An arginine at the head of a helix, just past a glycine-rich loop, is the landmark of this site on acylphosphatase, a small enzyme that hydrolyses acyl phosphates.

The target sequence: MTRRVRALVSGDVQGVGYRWFVRGRAQERGLGGSATNLADGRVEVVLEGPDDDVLAVLRGLTGPDAAGRPTGADVVDEDPQSESGFRTG

The starting design, a helical minibinder of 94 residues: SMEKVKELLENVKKNLKKAGADDDQLDVLIGGMYEFRRIVREAGEFEEVKKKLRELGIKLLEKALKKLEKAIGKKLSDEVKEVVIEAFKEVLKN

The structures and binding effects described here, however plausible, were computed and not measured.

That arginine was target R19, and the loop ran from Q14 to G17. The binder laid its second helix along this loop and past target W20 and R23, while its first helix faced target D12 and a second loop, P64 to R69. Each step changed the best design so far, the incumbent, and was compared with it.

## Step 1: D27F

Binder D27, on helix 2, hydrogen-bonded to the backbone of target G15, V16 and G17 and to N37, formed a salt bridge with R19 and lay against W20. D27F was flagged for a large predicted loss of affinity. The variant could not be placed on the target with confidence. A phenyl ring offers neither charge nor hydrogen-bond acceptors, and was probably too bulky as well.

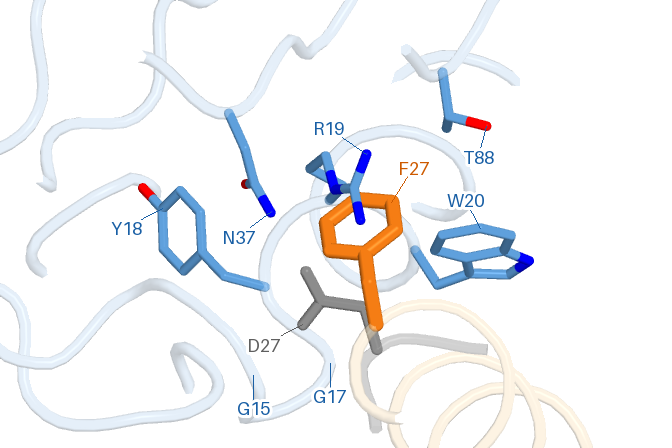
D27F, laid onto the earlier pose near target G15, G17, R19, W20 and N37, with the old side chain gray, the new one orange and target residues blue. Dashes in these pictures mark polar contacts in a single prediction; the description keeps to bonds found in a majority of the models.

## Step 2: E7Q

Binder E7, on helix 1, only grazed target R69. Here E7Q kept predicted binding about steady, and the starting design remained the incumbent. Glutamine made the same glancing contact, so the charge at this position apparently contributed little.

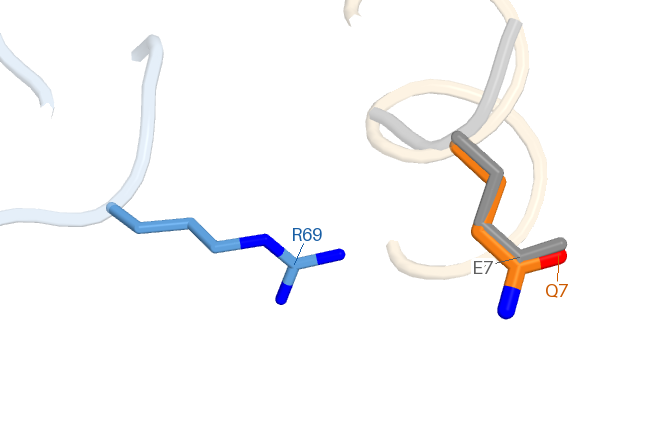
E7Q beside target R69.

## Step 3: D27V

This change put a small, branched hydrocarbon in place of the aspartate that held the target's glycine-rich loop and R19. With D27V in place, the target was predicted to be engaged far worse than by the incumbent. Again no reliable pose emerged. Valine is close to aspartate in size, so bulk alone was an unlikely explanation, and the missing carboxylate a better one.

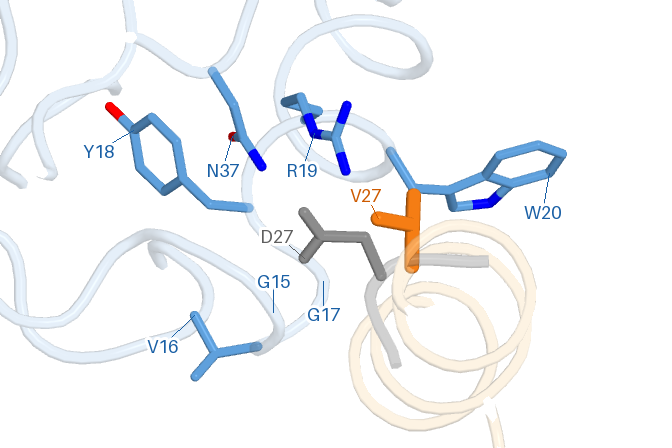
D27V among target G15 to W20 and N37.

## Step 4: L26I

Binder L26, on helix 2, rested against target G15. Judged against the incumbent, L26I conferred diminished binding in the model. Isoleucine kept no stable contact with the target, and binder E10 stopped packing against target R69. Branching nearer the backbone probably put the side chain's bulk in the wrong place to cover the glycine.

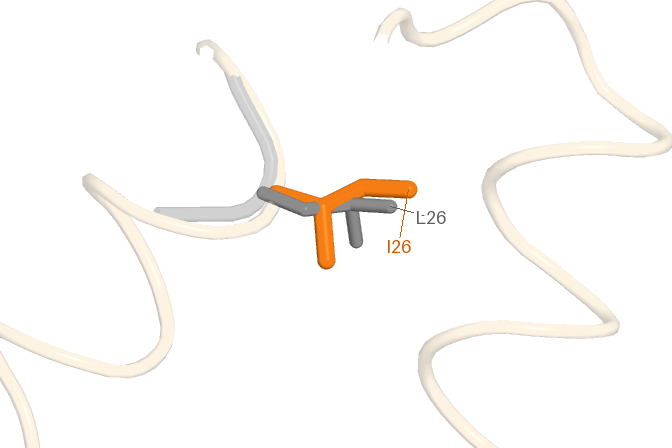
L26I, with the old binder laid onto the new pose and no target residue close enough to draw.

## Step 5: E45D

Binder E45 sat in a loop and had no lasting contact with the target. The calculation estimated that E45D boosted binding, and it became the incumbent.

The aspartate did not engage the target either. However, binder R38 now formed a salt bridge with target E28 and lay against R25, despite their like charges. Binder K6 lost its hydrogen bond to target P64, and binder D27 its packing on G15 and W20. The shorter loop residue may have adjusted how helix 2 sat, but any effect was indirect.

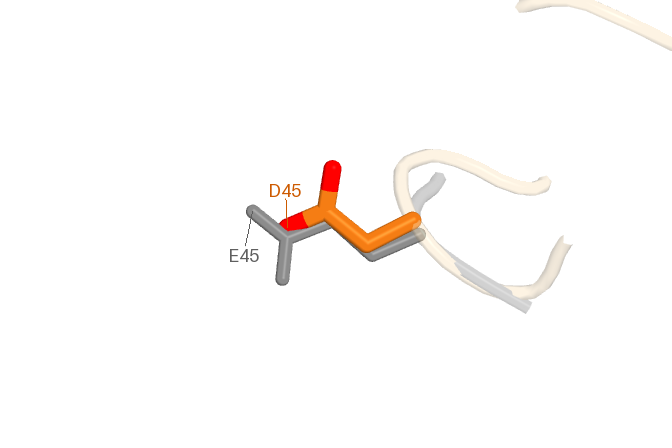
E45D, with the old binder laid onto the new pose and no target residue within drawing range.

## Step 6: K6M+K13G+D23N

On helix 1, binder K6 hydrogen-bonded to the backbone of target A66 and G68 and lay along R69. Binder K13 paired with target D12, hydrogen-bonded to the Q14 backbone and touched G15, as did binder D23 from helix 2. The combination drew a flag for a large predicted affinity loss.

M6 packed against target D12 and G68 without the hydrogen bonds, G13 lost contact, and N23 only brushed G15, R19 and N37. Binder R41 gained a salt bridge to target D65, while binder E3 lost its own to R69. The loss of several polar links was a plausible cause, though no single change could be blamed.

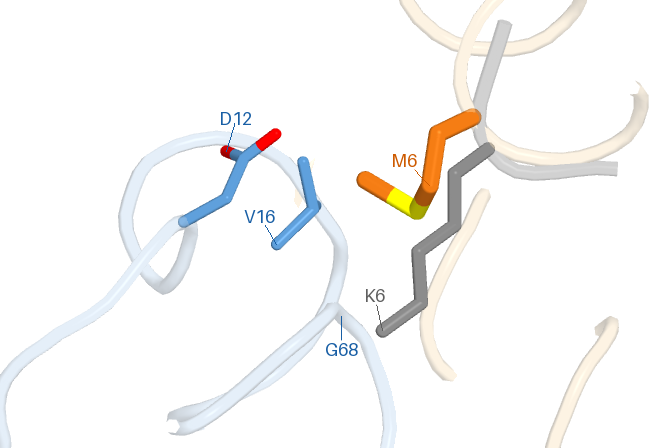
K6M near target D12, V16 and G68, with the old binder laid onto the new pose.

## Step 7: K13M

Binder K13, with its links to target D12, Q14 and G15, was now changed alone. K13M sharply lowered predicted binding. Methionine packed against target V16 but made neither the salt bridge nor the hydrogen bond, and binder R38 came off target R25. With length roughly preserved, the likely deficit was a polar group able to hydrogen-bond to the loop.

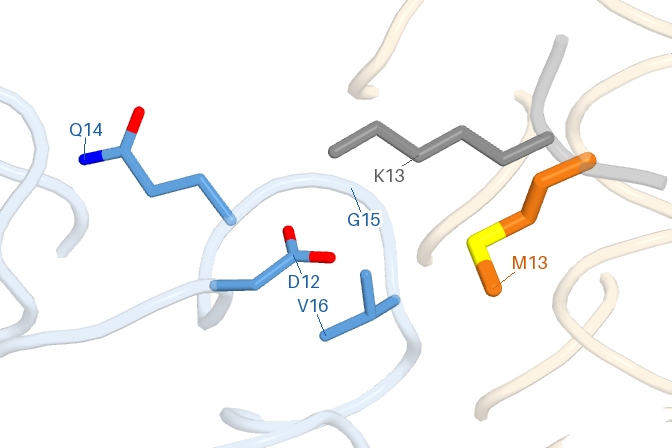
K13M beside target D12, Q14, G15 and V16.

## Step 8: K13R

The same lysine, spanning target D12 and the Q14 backbone, was exchanged for arginine. With K13R in place, the modelled complex engaged the target far better than the incumbent had, and the change was carried forward. Arginine retained the salt bridge, the hydrogen bond and the contact with target G15, and added packing on V16. Its broad guanidinium group probably let it donate hydrogen bonds while covering more of the loop.

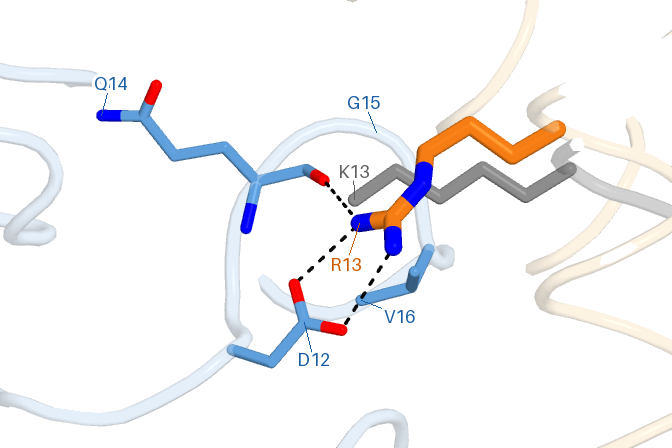
K13R beside target D12, Q14, G15 and V16.

## Step 9: D27S

In the new incumbent, binder D27 hydrogen-bonded to the backbone of target G15, V16, G17 and R19, and kept its salt bridge to R19. Against that design, D27S conferred greatly diminished predicted binding. The variant had no dependable pose. Polarity alone seemed insufficient, since a short, neutral hydroxyl cannot gather several backbone amides and balance an arginine too.

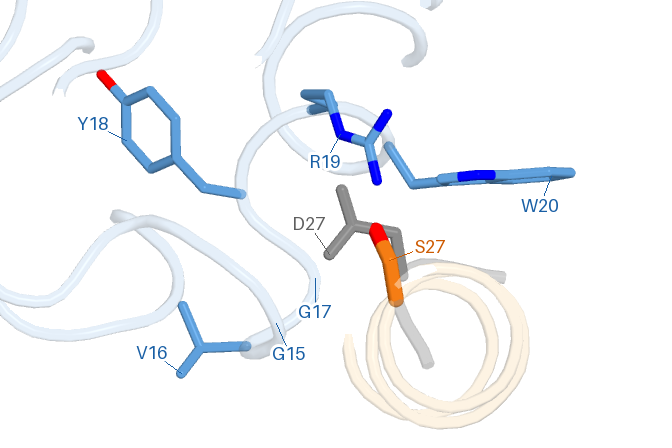
D27S among target G15 to W20.

## Step 10: L26V

Binder L26 still lay against target G15. The model estimated that L26V diminished binding by a wide margin. Valine hardly reached the glycine, and hydrogen bonds were lost from binder D23 and D27 to target R19, and from binder E35 to target W20. Like isoleucine, valine branches at the beta carbon, and it is shorter still. Leucine's reach probably helped seat the whole helix.

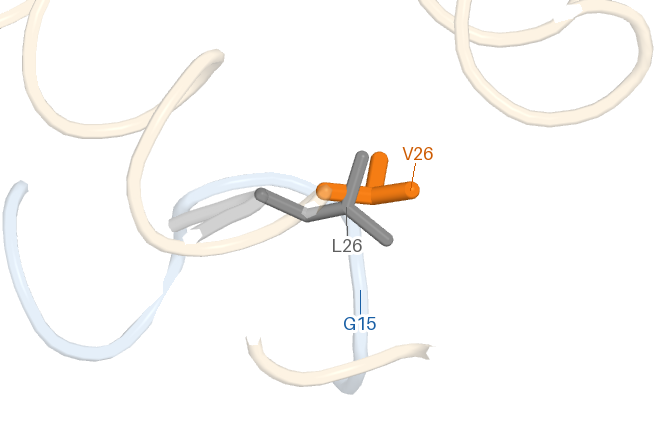
L26V beside target G15.

## Step 11: L56Y+K66E+V83A

Binder L56 and K66 were on helix 3 and V83 on helix 4, and none had a persistent contact with the target. The trio was flagged as a possible affinity gain in the prediction, and became the incumbent.

The new residues also stayed clear of the target. Binder R13 traded its links to target D12 and Q14 for a hydrogen bond to the G15 backbone, and binder E10 no longer packed on target R69. These contacts did not explain the gain, nor could it be assigned to any one change.

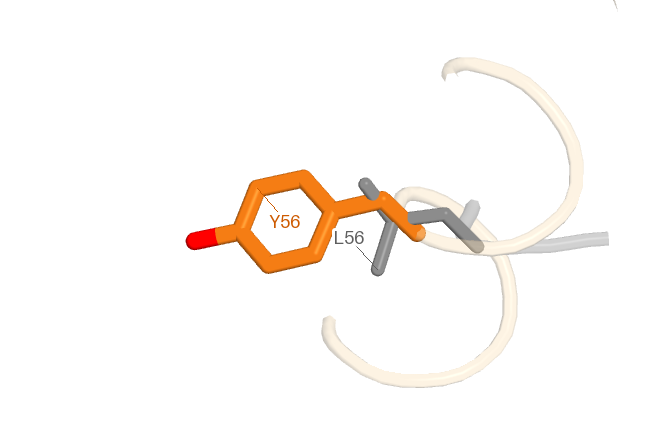
L56Y, with no target residue near enough to draw.

## Step 12: R13S

Binder R13 now held the target only through that hydrogen bond to G15. Here R13S left computed binding about level, and the incumbent kept its arginine. Serine made the same bond; binder E10 regained its packing on target R69, and binder D27 lost a hydrogen bond to target G17. In this background, position 13 seemed to need a hydrogen bond to the loop more than a positive charge, which also fitted the methionine result.

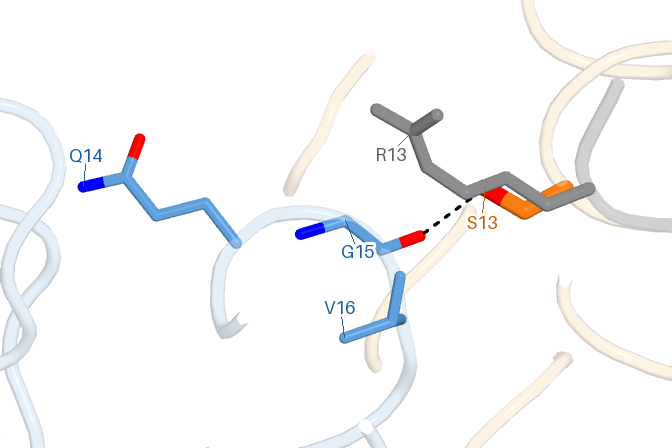
R13S beside target Q14, G15 and V16.

## Step 13: E7L

Binder E7 remained on the fringe of target R69. With E7L in place, the target was predicted to be engaged about as well as by the incumbent, which was retained. Leucine also just skimmed the arginine. Acid, amide and hydrocarbon had all fared alike, suggesting a position largely outside the working interface.

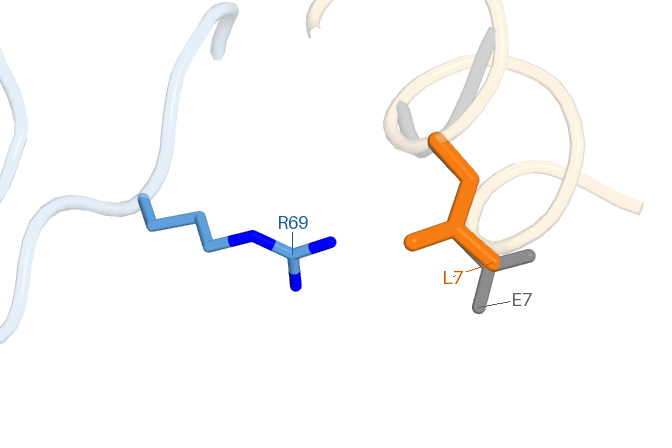
E7L beside target R69.

## Step 14: D27E

Binder D27 was now hydrogen-bonded to the backbone of target G17, Y18, R19 and W20, and still paired with the R19 side chain. Judged against the incumbent, D27E conferred much weaker modelled binding.

Glutamate kept all these links and added backbone bonds to target G15 and V16, so its own contacts did not account for the result. Binder L26, however, lost its hold on target G15. The extra methylene may have pushed helix 2 away from the loop, in which case the carboxylate's distance from the helix mattered as well as its charge.

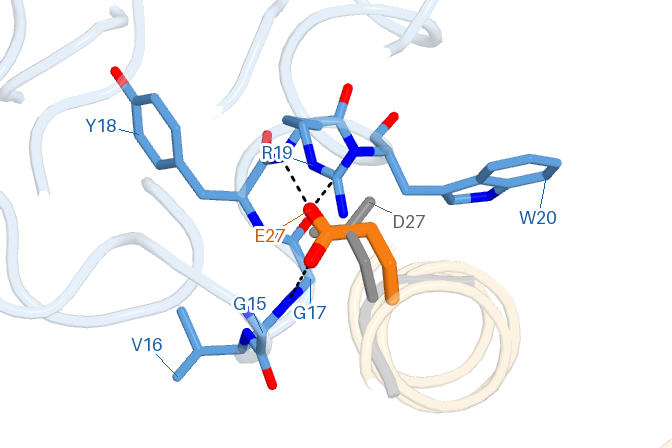
D27E among target G15 to W20.

## Step 15: R13L+D23Y+G31M

Binder R13 hydrogen-bonded to target G15, binder D23 packed against that same glycine, and binder G31, on helix 2, lightly touched target G17 and W20. Together, the changes were estimated to diminish binding severely. No trustworthy pose was found. Losing a hydrogen-bond donor and adding bulk at two close approaches could each have contributed, but the effects could not be separated.

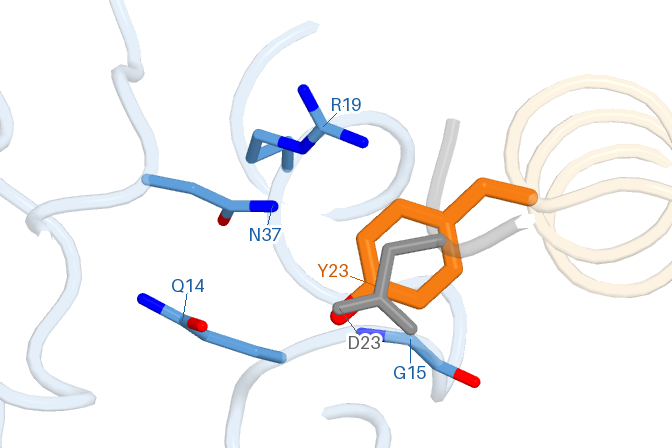
D23Y near target Q14, G15, R19 and N37.

## Step 16: E3P

Binder E3, near the start of helix 1, formed a salt bridge with target R69. E3P raised a flag for a large predicted drop in affinity.

Proline made no stable contact, binder E10 also lost its bridge to R69, and binder M2 left target D65. Binder R13 swung from target G15 back to D12 and Q14, and binder D27 gained a bond to target V16. The lost charge, an altered helix start, or both probably loosened this end of the interface.

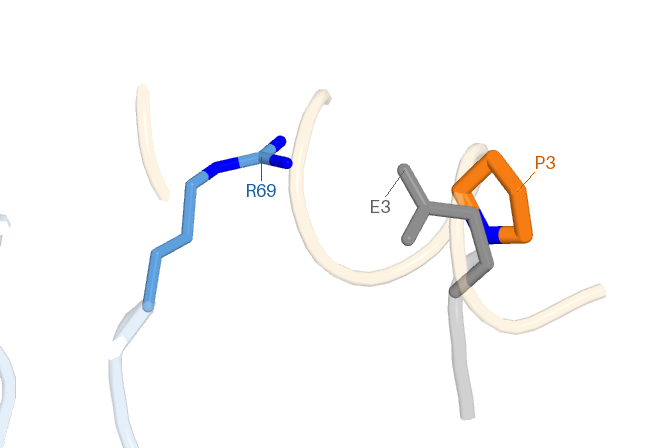
E3P beside target R69.

## Step 17: D24S

Binder D24, a turn before D27, supplied a second salt bridge to target R19. Here D24S lowered predicted binding. Serine made only marginal contact with the arginine. The penalty was milder than for serine at position 27, consistent with D24 supporting the charge pairing without also holding the loop backbone.

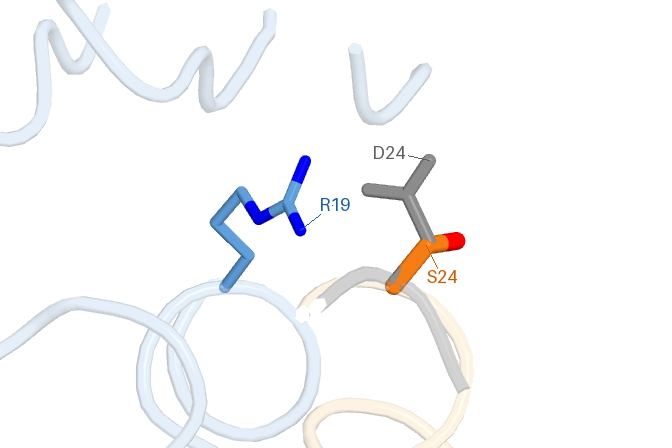
D24S beside target R19.

## Step 18: R38H

Binder R38, farther along helix 2, lay against target R25 and bridged to E28. With R38H in place, the target was expected to be engaged less well than by the incumbent. Histidine kept neither contact, and binder Y34 lost a hydrogen bond to the target G68 backbone. Shorter and mostly neutral, histidine probably could not reach or pair with the glutamate.

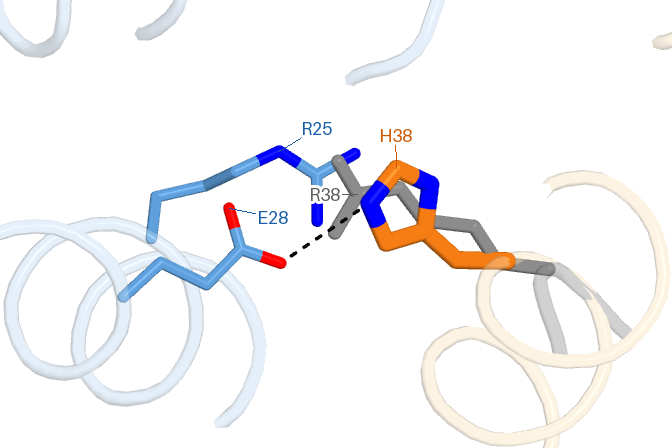
R38H near target R25 and E28.

## Step 19: G31E

Binder G31 made slight contact with target G17 and W20. Relative to the incumbent, G31E conferred far poorer predicted binding. The variant could not be positioned with any certainty. The glycine's sparse contacts probably reflected a gap too tight for a long side chain, and an acid would also be costly to bury there. Crowding would fit the earlier combination containing G31M too.

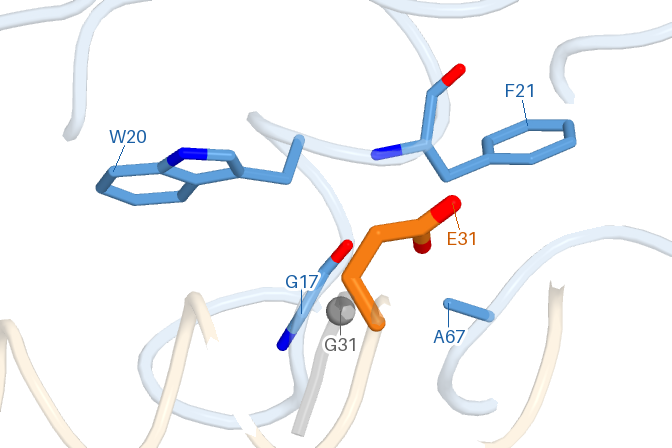
G31E near target G17, W20, F21 and A67.

## The resulting design

The best design came from step 11 and carried K13R+E45D+L56Y+K66E+V83A. It was predicted to bind far better than the start, with a confidently modelled interface.

Its sequence: SMEKVKELLENVRKNLKKAGADDDQLDVLIGGMYEFRRIVREAGDFEEVKKKLREYGIKLLEKALEKLEKAIGKKLSDEVKEAVIEAFKEVLKN

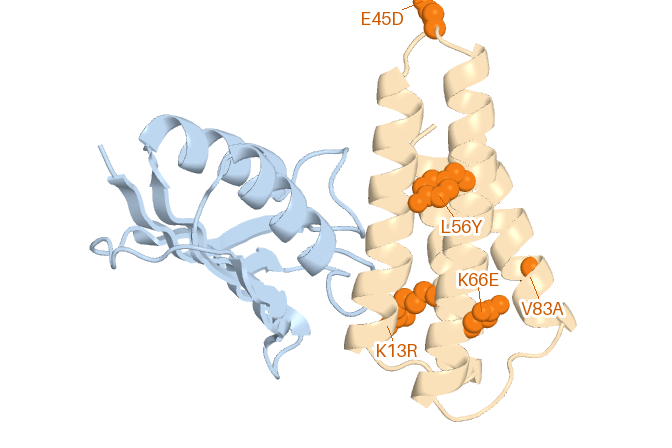
The final complex, target in pale blue and binder in pale orange, with side chains that differ from the start as orange spheres.

## What this target wants

Above all, the predictions favored aspartate at binder position 27, accepting hydrogen bonds from the backbone around target G17 to W20 and pairing with R19. Hydrophobic, smaller and longer replacements all fared far worse. Around it, they favored an acid at binder 24 for target R19, leucine at 26 against target G15, and glycine at 31 beside target W20. Beta-branched residues at 26 and long side chains at 31 looked best avoided.

At binder 13, the predictions favored a side chain that hydrogen-bonds to the glycine-rich loop: arginine beat lysine, serine later matched arginine, and methionine did poorly. On the flanks, they preferred glutamate to proline at binder 3, facing target R69, and arginine to histidine at 38, facing target E28. Binder K6, E10, Y34 and E35 also made polar contacts but were never tested alone, while position 7 was tolerant. Four of the five retained changes lay off the interface, so the rest of the binder also appeared to influence predicted binding, for reasons the contacts left unresolved.